# A minibinder for the Rho-binding antiterminator from Ignavibacteriota

Target: MQNYSPINCSFYDQLENAIVIKEKVLFEYLNENQSMEKYEGILLDIYSRDKAEFVKLADGCSVRLDFIHKLNDIENIGSCKI

Starting binder: NHHHHKSRAQIRQIVIAELIRAREKMVERRYKRVQLAGGGPAAFQYQLNRIDALLKKIFPQLMRKYMAQQ

All structures and binding effects described here were computed, not measured.

## The arginines of the binder's first helix

Once R to F at position 30, R to L at 33, L to H at 36 and R to I at 50 were introduced, predicted binding became far weaker. The three arginines had formed salt bridges with target D13, E16 and E53. No reliable pose emerged, perhaps because these acids had lost their partners.

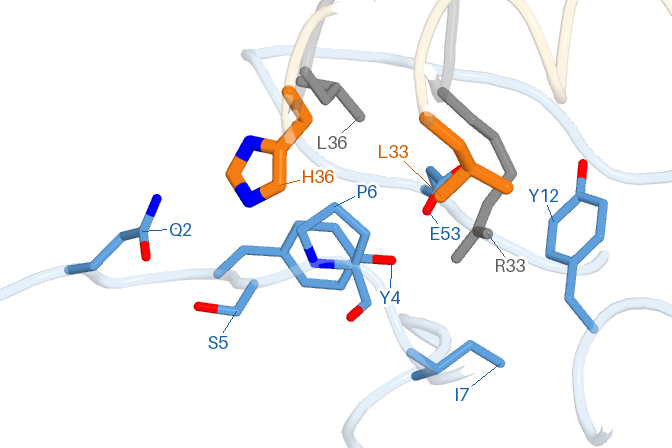
Changes at 33 and 36 near target P6, Y12 and E53, overlaid on the earlier pose, with old side chains gray, new ones orange and target residues blue. Dashes in these pictures mark polar contacts in a single prediction; the description keeps to bonds found in a majority of the models.

Changing R to W at position 29, R to V at 33 and L to A at 36 made modelled binding much weaker. R29 had bridged target E16 and D45, and R33 had paired with target E53; both also hydrogen-bonded to target backbone. The pose shifted, and tryptophan settled near target P6 and Y12, apparently a poor substitute. The starting design remained the baseline.

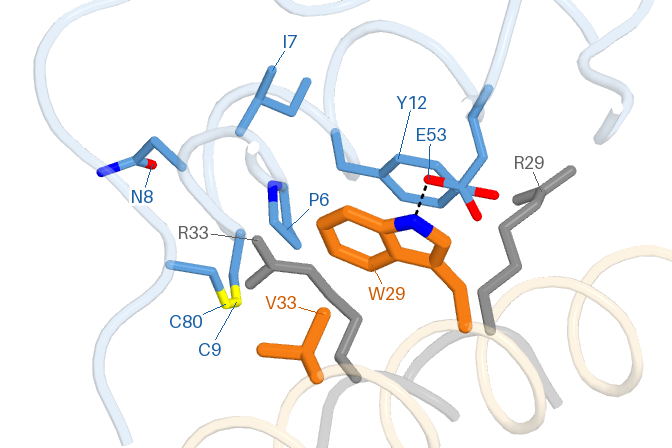
Changes at 29 and 33 near target Y12, E53 and C80, with the old binder overlaid on the new pose.

## Around binder positions 36 and 37

The predicted effect of E to K at position 28, L to R at 36 and A to M at 37 was favorable. R36 added a hydrogen bond to target S48 and a salt bridge to E53. Methionine reached target P6, C80 and I82, where alanine had made no steady contact, while position 28 stayed off the interface. The credit could not be divided, and all three changes entered the baseline.

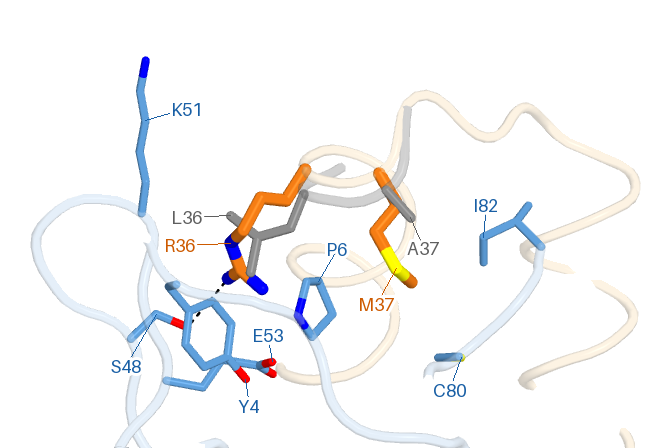
Changes at 36 and 37 beside target P6, S48, E53 and I82.

With R to L at position 36, M to A at 37 and R to K at 64, the binder was predicted to bind more weakly. Leucine still touched target K51 and E53 but could not form arginine's polar bonds, and alanine lost methionine's packing. Position 64 had no steady partner either way.

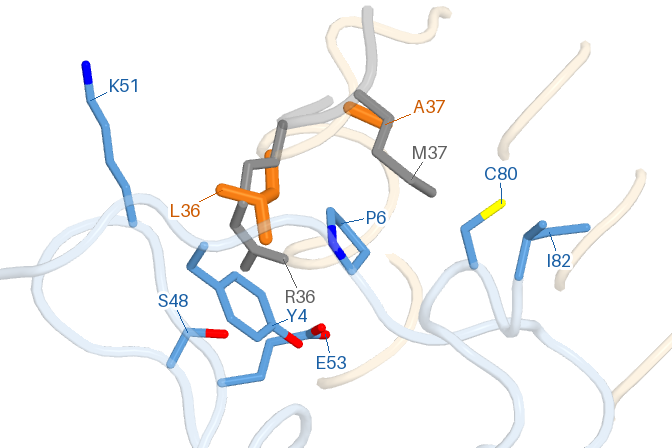
Reversions at 36 and 37 near target P6, K51 and E53.

Changing R to L at position 36, I to K at 58 and K to R at 65 weakened computed binding. L36 lay against target Y4, P6, K51 and E53. On the binder's second helix, position 58 lost target V20, a nonpolar surface ill suited to lysine's charge, and position 65 lost its hydrogen bond to the backbone of target I21.

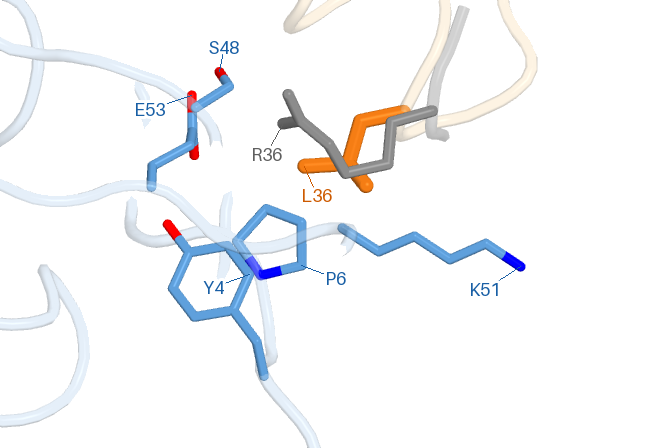
Leucine replacing arginine at 36, near target Y4, K51 and E53.

The modelled effect of Q to R at position 13, K to E at 28 and M to A at 37 was strongly unfavorable. Only position 37 touched the target, and alanine kept I82 but lost P6 and C80. Elsewhere, binder L62 and K65 let go of target I21, so the shorter side chain may not explain everything.

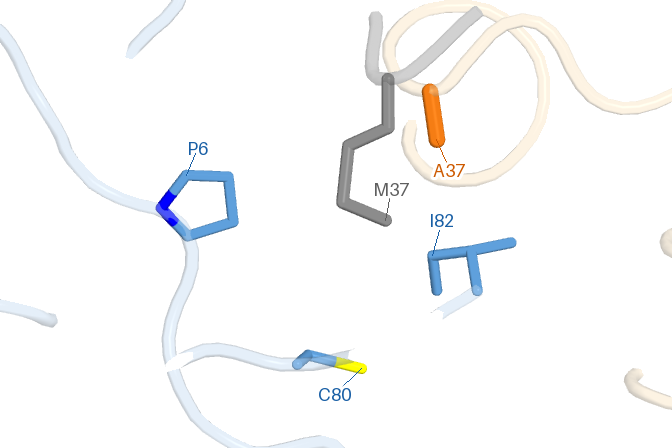
Alanine replacing methionine at 37, near target P6, C80 and I82.

## Along both binder helices

Once R to K at position 29, R to N at 30, R to W at 33 and Q to M at 61 were made, predicted binding fell sharply. Lysine preserved the salt bridges at 29, and M61 rested on target I21. However, N30 lost target Y12, D13 and E16, and W33 only grazed E53. A positive charge at 29 was evidently not enough.

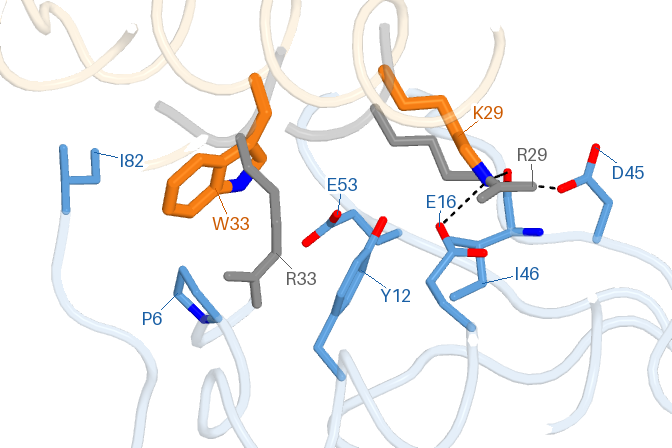
Changes at 29 and 33 near target E16, D45 and E53.

Changing R to E at position 12, Q to R at 13, A to N at 17 and M to A at 37 made expected binding weaker. The first three had no steady target contact before or after. Alanine again gave up the nonpolar packing at 37, the change common to three weaker variants.

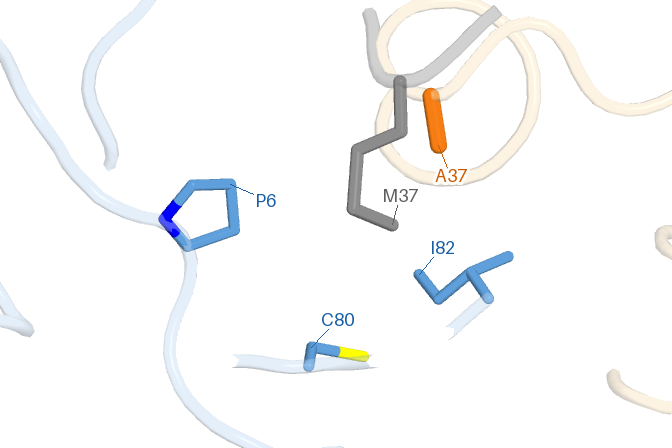
The change to alanine at 37, with target P6, C80 and I82.

The computed effect of L to F at position 54, Q to L at 61 and L to I at 62 was unfavorable. F54 left target D13 for N17, V20 and I21; L61 made no steady contact, and I62 kept target I21. Binder R33 meanwhile lost its salt bridge to target E53, which may have outweighed the new packing.

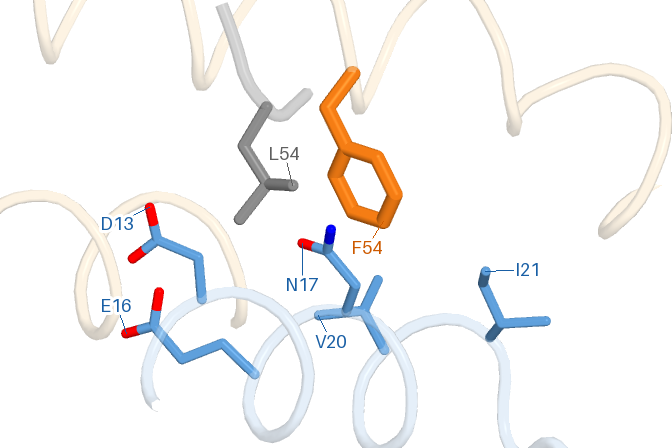
Phenylalanine replacing leucine at 54, near target D13, N17, V20 and I21.

With R to M at position 29, R to Y at 30, L to N at 54 and L to I at 62, modelled binding became far weaker. M29 lay along the target strand around I46, Y30 and N54 hydrogen-bonded to target D13 and N17 respectively, and I62 added target V20. These neutral contacts apparently could not replace the arginines' salt bridges.

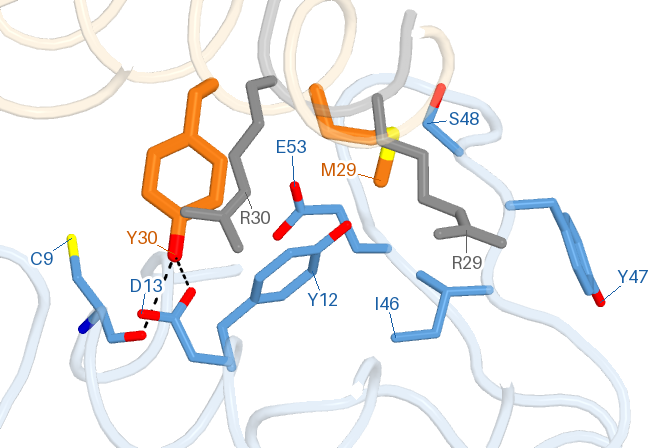
Changes at 29 and 30 near target Y12, D13 and I46.

Changing E to K at position 24, R to L at 36, I to L at 58 and P to I at 60 made predicted binding stronger. L58 added target I21 to its contacts with N17 and V20, and binder Q61 gained a hydrogen bond to N17. L36 packed against target Y4, K51 and E53, so arginine's polar bonds there were dispensable. Positions 24 and 60 made no steady contact, though removing proline may have steadied the second helix. No change was tested alone, and all four joined the baseline.

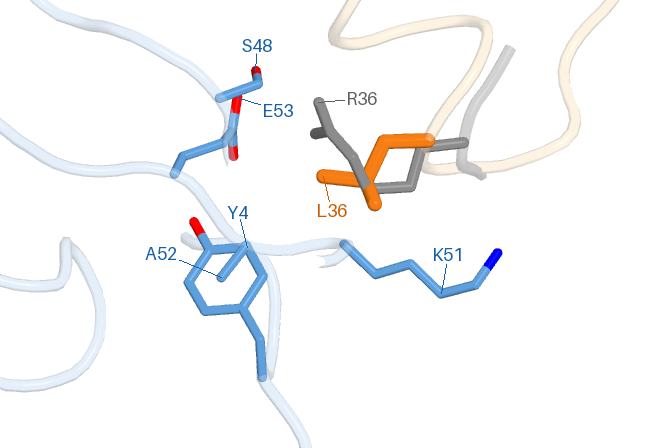
Leucine replacing arginine at 36, beside target Y4, K51 and E53.

## The target's acidic residues

The predicted effect of L to G at position 19, R to Q at 29 and R to I at 30 was unfavorable. Glycine lost a marginal contact with target V20. Q29 hydrogen-bonded to target S48 and E53 and I30 only brushed Y12, but neither could offer a charge to target D13, E16 or D45.

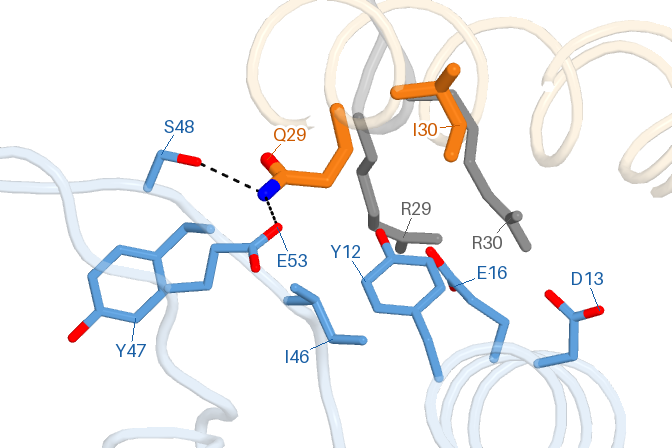
Changes at 29 and 30 near target D13, E16, S48 and E53.

Once R to Y at position 29, R to K at 30, Q to N at 47 and Q to E at 61 were introduced, computed binding became much weaker. K30 kept the salt bridges but not the packing on target Y12, and Y29 traded its polar bonds for contact with target Y47 and S48. N47 lost a faint contact with target C9, and E61 lost the hydrogen bond to target N17.

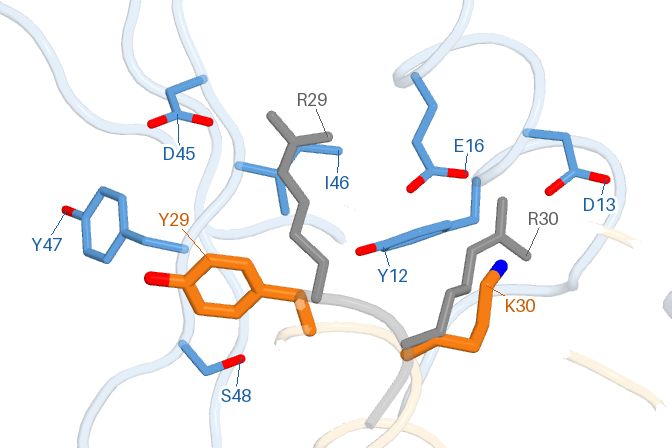
Changes at 29 and 30 near target D13, E16 and Y47.

Changing R to N at position 29, R to K at 30, R to I at 33 and L to A at 36 greatly weakened predicted binding. No pose was trustworthy enough to read. The shorter, neutral side chains at 29 and 33 presumably could not stand in for the arginines at target D45 and E53.

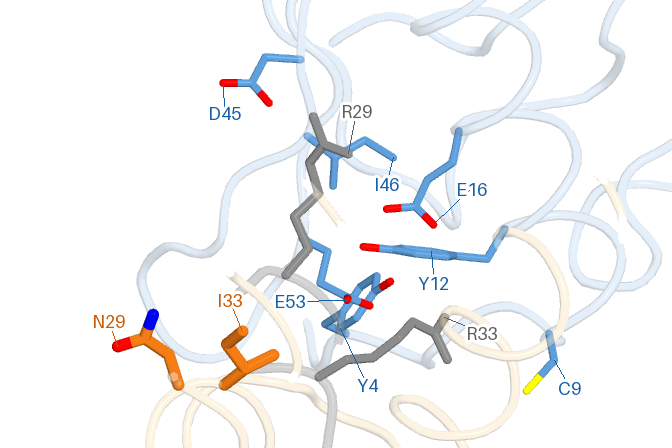
Changes at 29 and 33 overlaid on the earlier pose, near target E16, D45 and E53.

## The target helix from C9 to I21

The modelled effect of L to Y at position 19, R to M at 50 and L to R at 54 was unfavorable. Y19 made no steady contact, and M50 lost target C9 and the salt bridge to D13. R54 bridged target D13 and E16 and hydrogen-bonded to N17, while binder Q61 lost its bond to N17. Moving the charge to 54 apparently did not compensate.

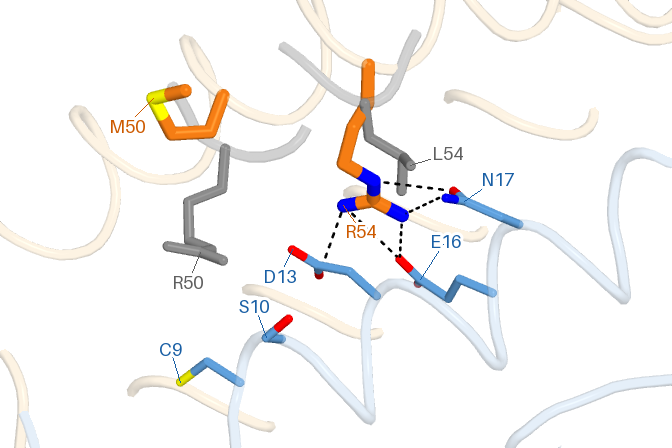
Changes at 50 and 54 near target C9, D13, E16 and N17.

With R to M at position 50, L to W at 58 and Q to S at 61, expected binding became weaker. Tryptophan kept leucine's contacts, reached target E16 and hydrogen-bonded to N17. But M50 again lost target C9 and D13, and the short serine lost glutamine's bond to N17, leaving tryptophan's own effect unclear.

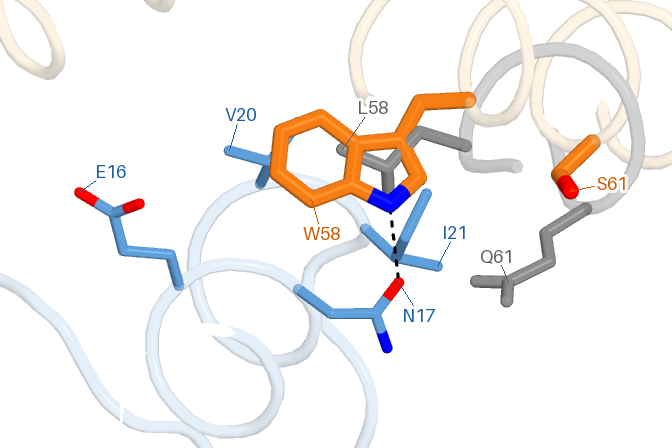
Changes at 58 and 61 near target N17, V20 and I21.

## Target acids and the region around I21

Changing R to Q at position 29, R to I at 30 and L to F at 62 made predicted binding far weaker. Q29 and I30 again gave up the salt bridges, while F62 added target V20 to I21. The contacts did not explain why this fared worse than the earlier variant with Q29 and I30.

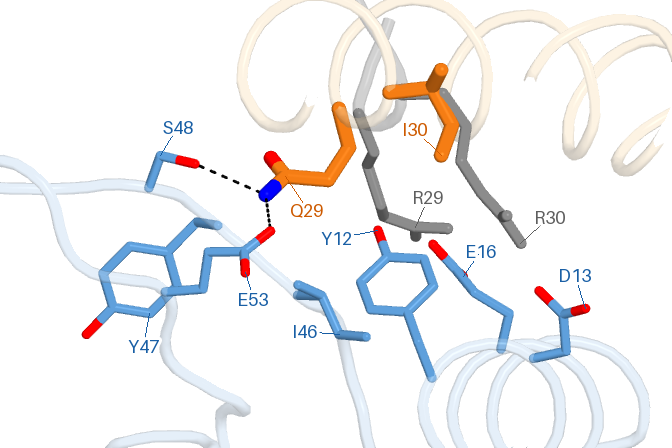
Changes at 29 and 30 beside target Y12, D13, E16 and S48.

The computed effect of R to M at position 30, Q to N at 61 and K to R at 65 was strongly unfavorable. M30 lost target Y12, D13 and E16. The shorter N61 no longer bonded to target N17, and R65 touched target I21 without lysine's hydrogen bond to its backbone.

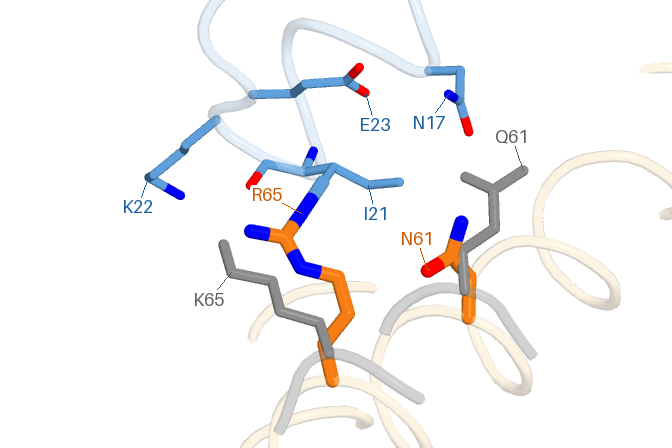
Changes at 61 and 65 near target N17 and I21.

Once R to Q at position 29, R to E at 33, Q to N at 61 and K to Q at 65 were made, predicted binding became far weaker, with no dependable pose. All four original residues had hydrogen-bonded to the target, and glutamate at 33 would probably repel target E53.

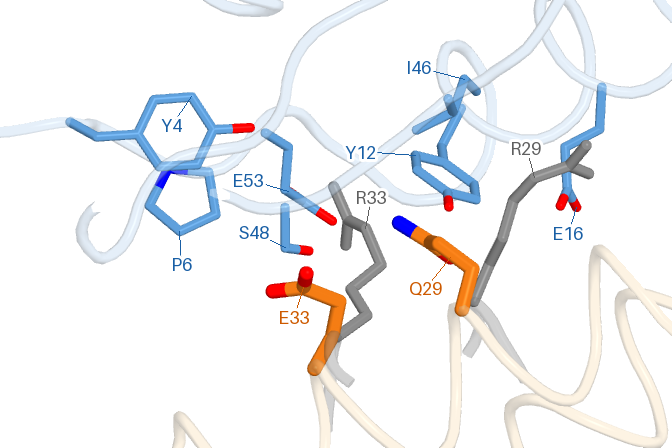
Changes at 29 and 33 overlaid on the earlier pose, near target E16, I46 and E53.

## What the target wants

The best design differed from the start by K24, K28, M37, L58 and I60. It was predicted to bind far better, with a confidently modelled interface.

Final binder: NHHHHKSRAQIRQIVIAELIRARKKMVKRRYKRVQLMGGGPAAFQYQLNRIDALLKKLFIQLMRKYMAQQ

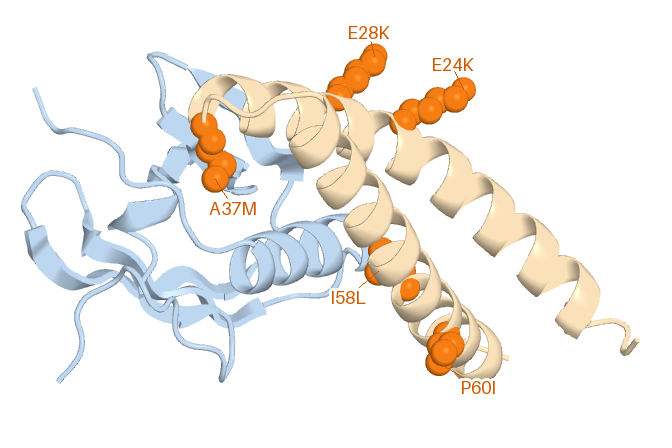
The final complex, with the target pale blue, the binder pale orange and side chains differing from the start as orange spheres.

The predictions favored arginine at binder positions 29, 30, 33 and 50, facing target D13, E16, D45 and E53. Arginine can combine a salt bridge with hydrogen bonding and packing, and every variant replacing one of these fared worse, although always alongside other changes.

Around that charged core, the predictions favored nonpolar side chains: methionine at 37 against target P6, and leucines at 58 and 62 against the V20 and I21 patch. Position 36 accommodated leucine or arginine. Binder Q61 and K65 supplied hydrogen bonds to target N17 and the I21 backbone.

The predictions argued against shrinking position 37, putting a charge at 58, shortening Q61 or, above all, trading the core arginines for neutral or acidic residues, even when the replacements made new contacts.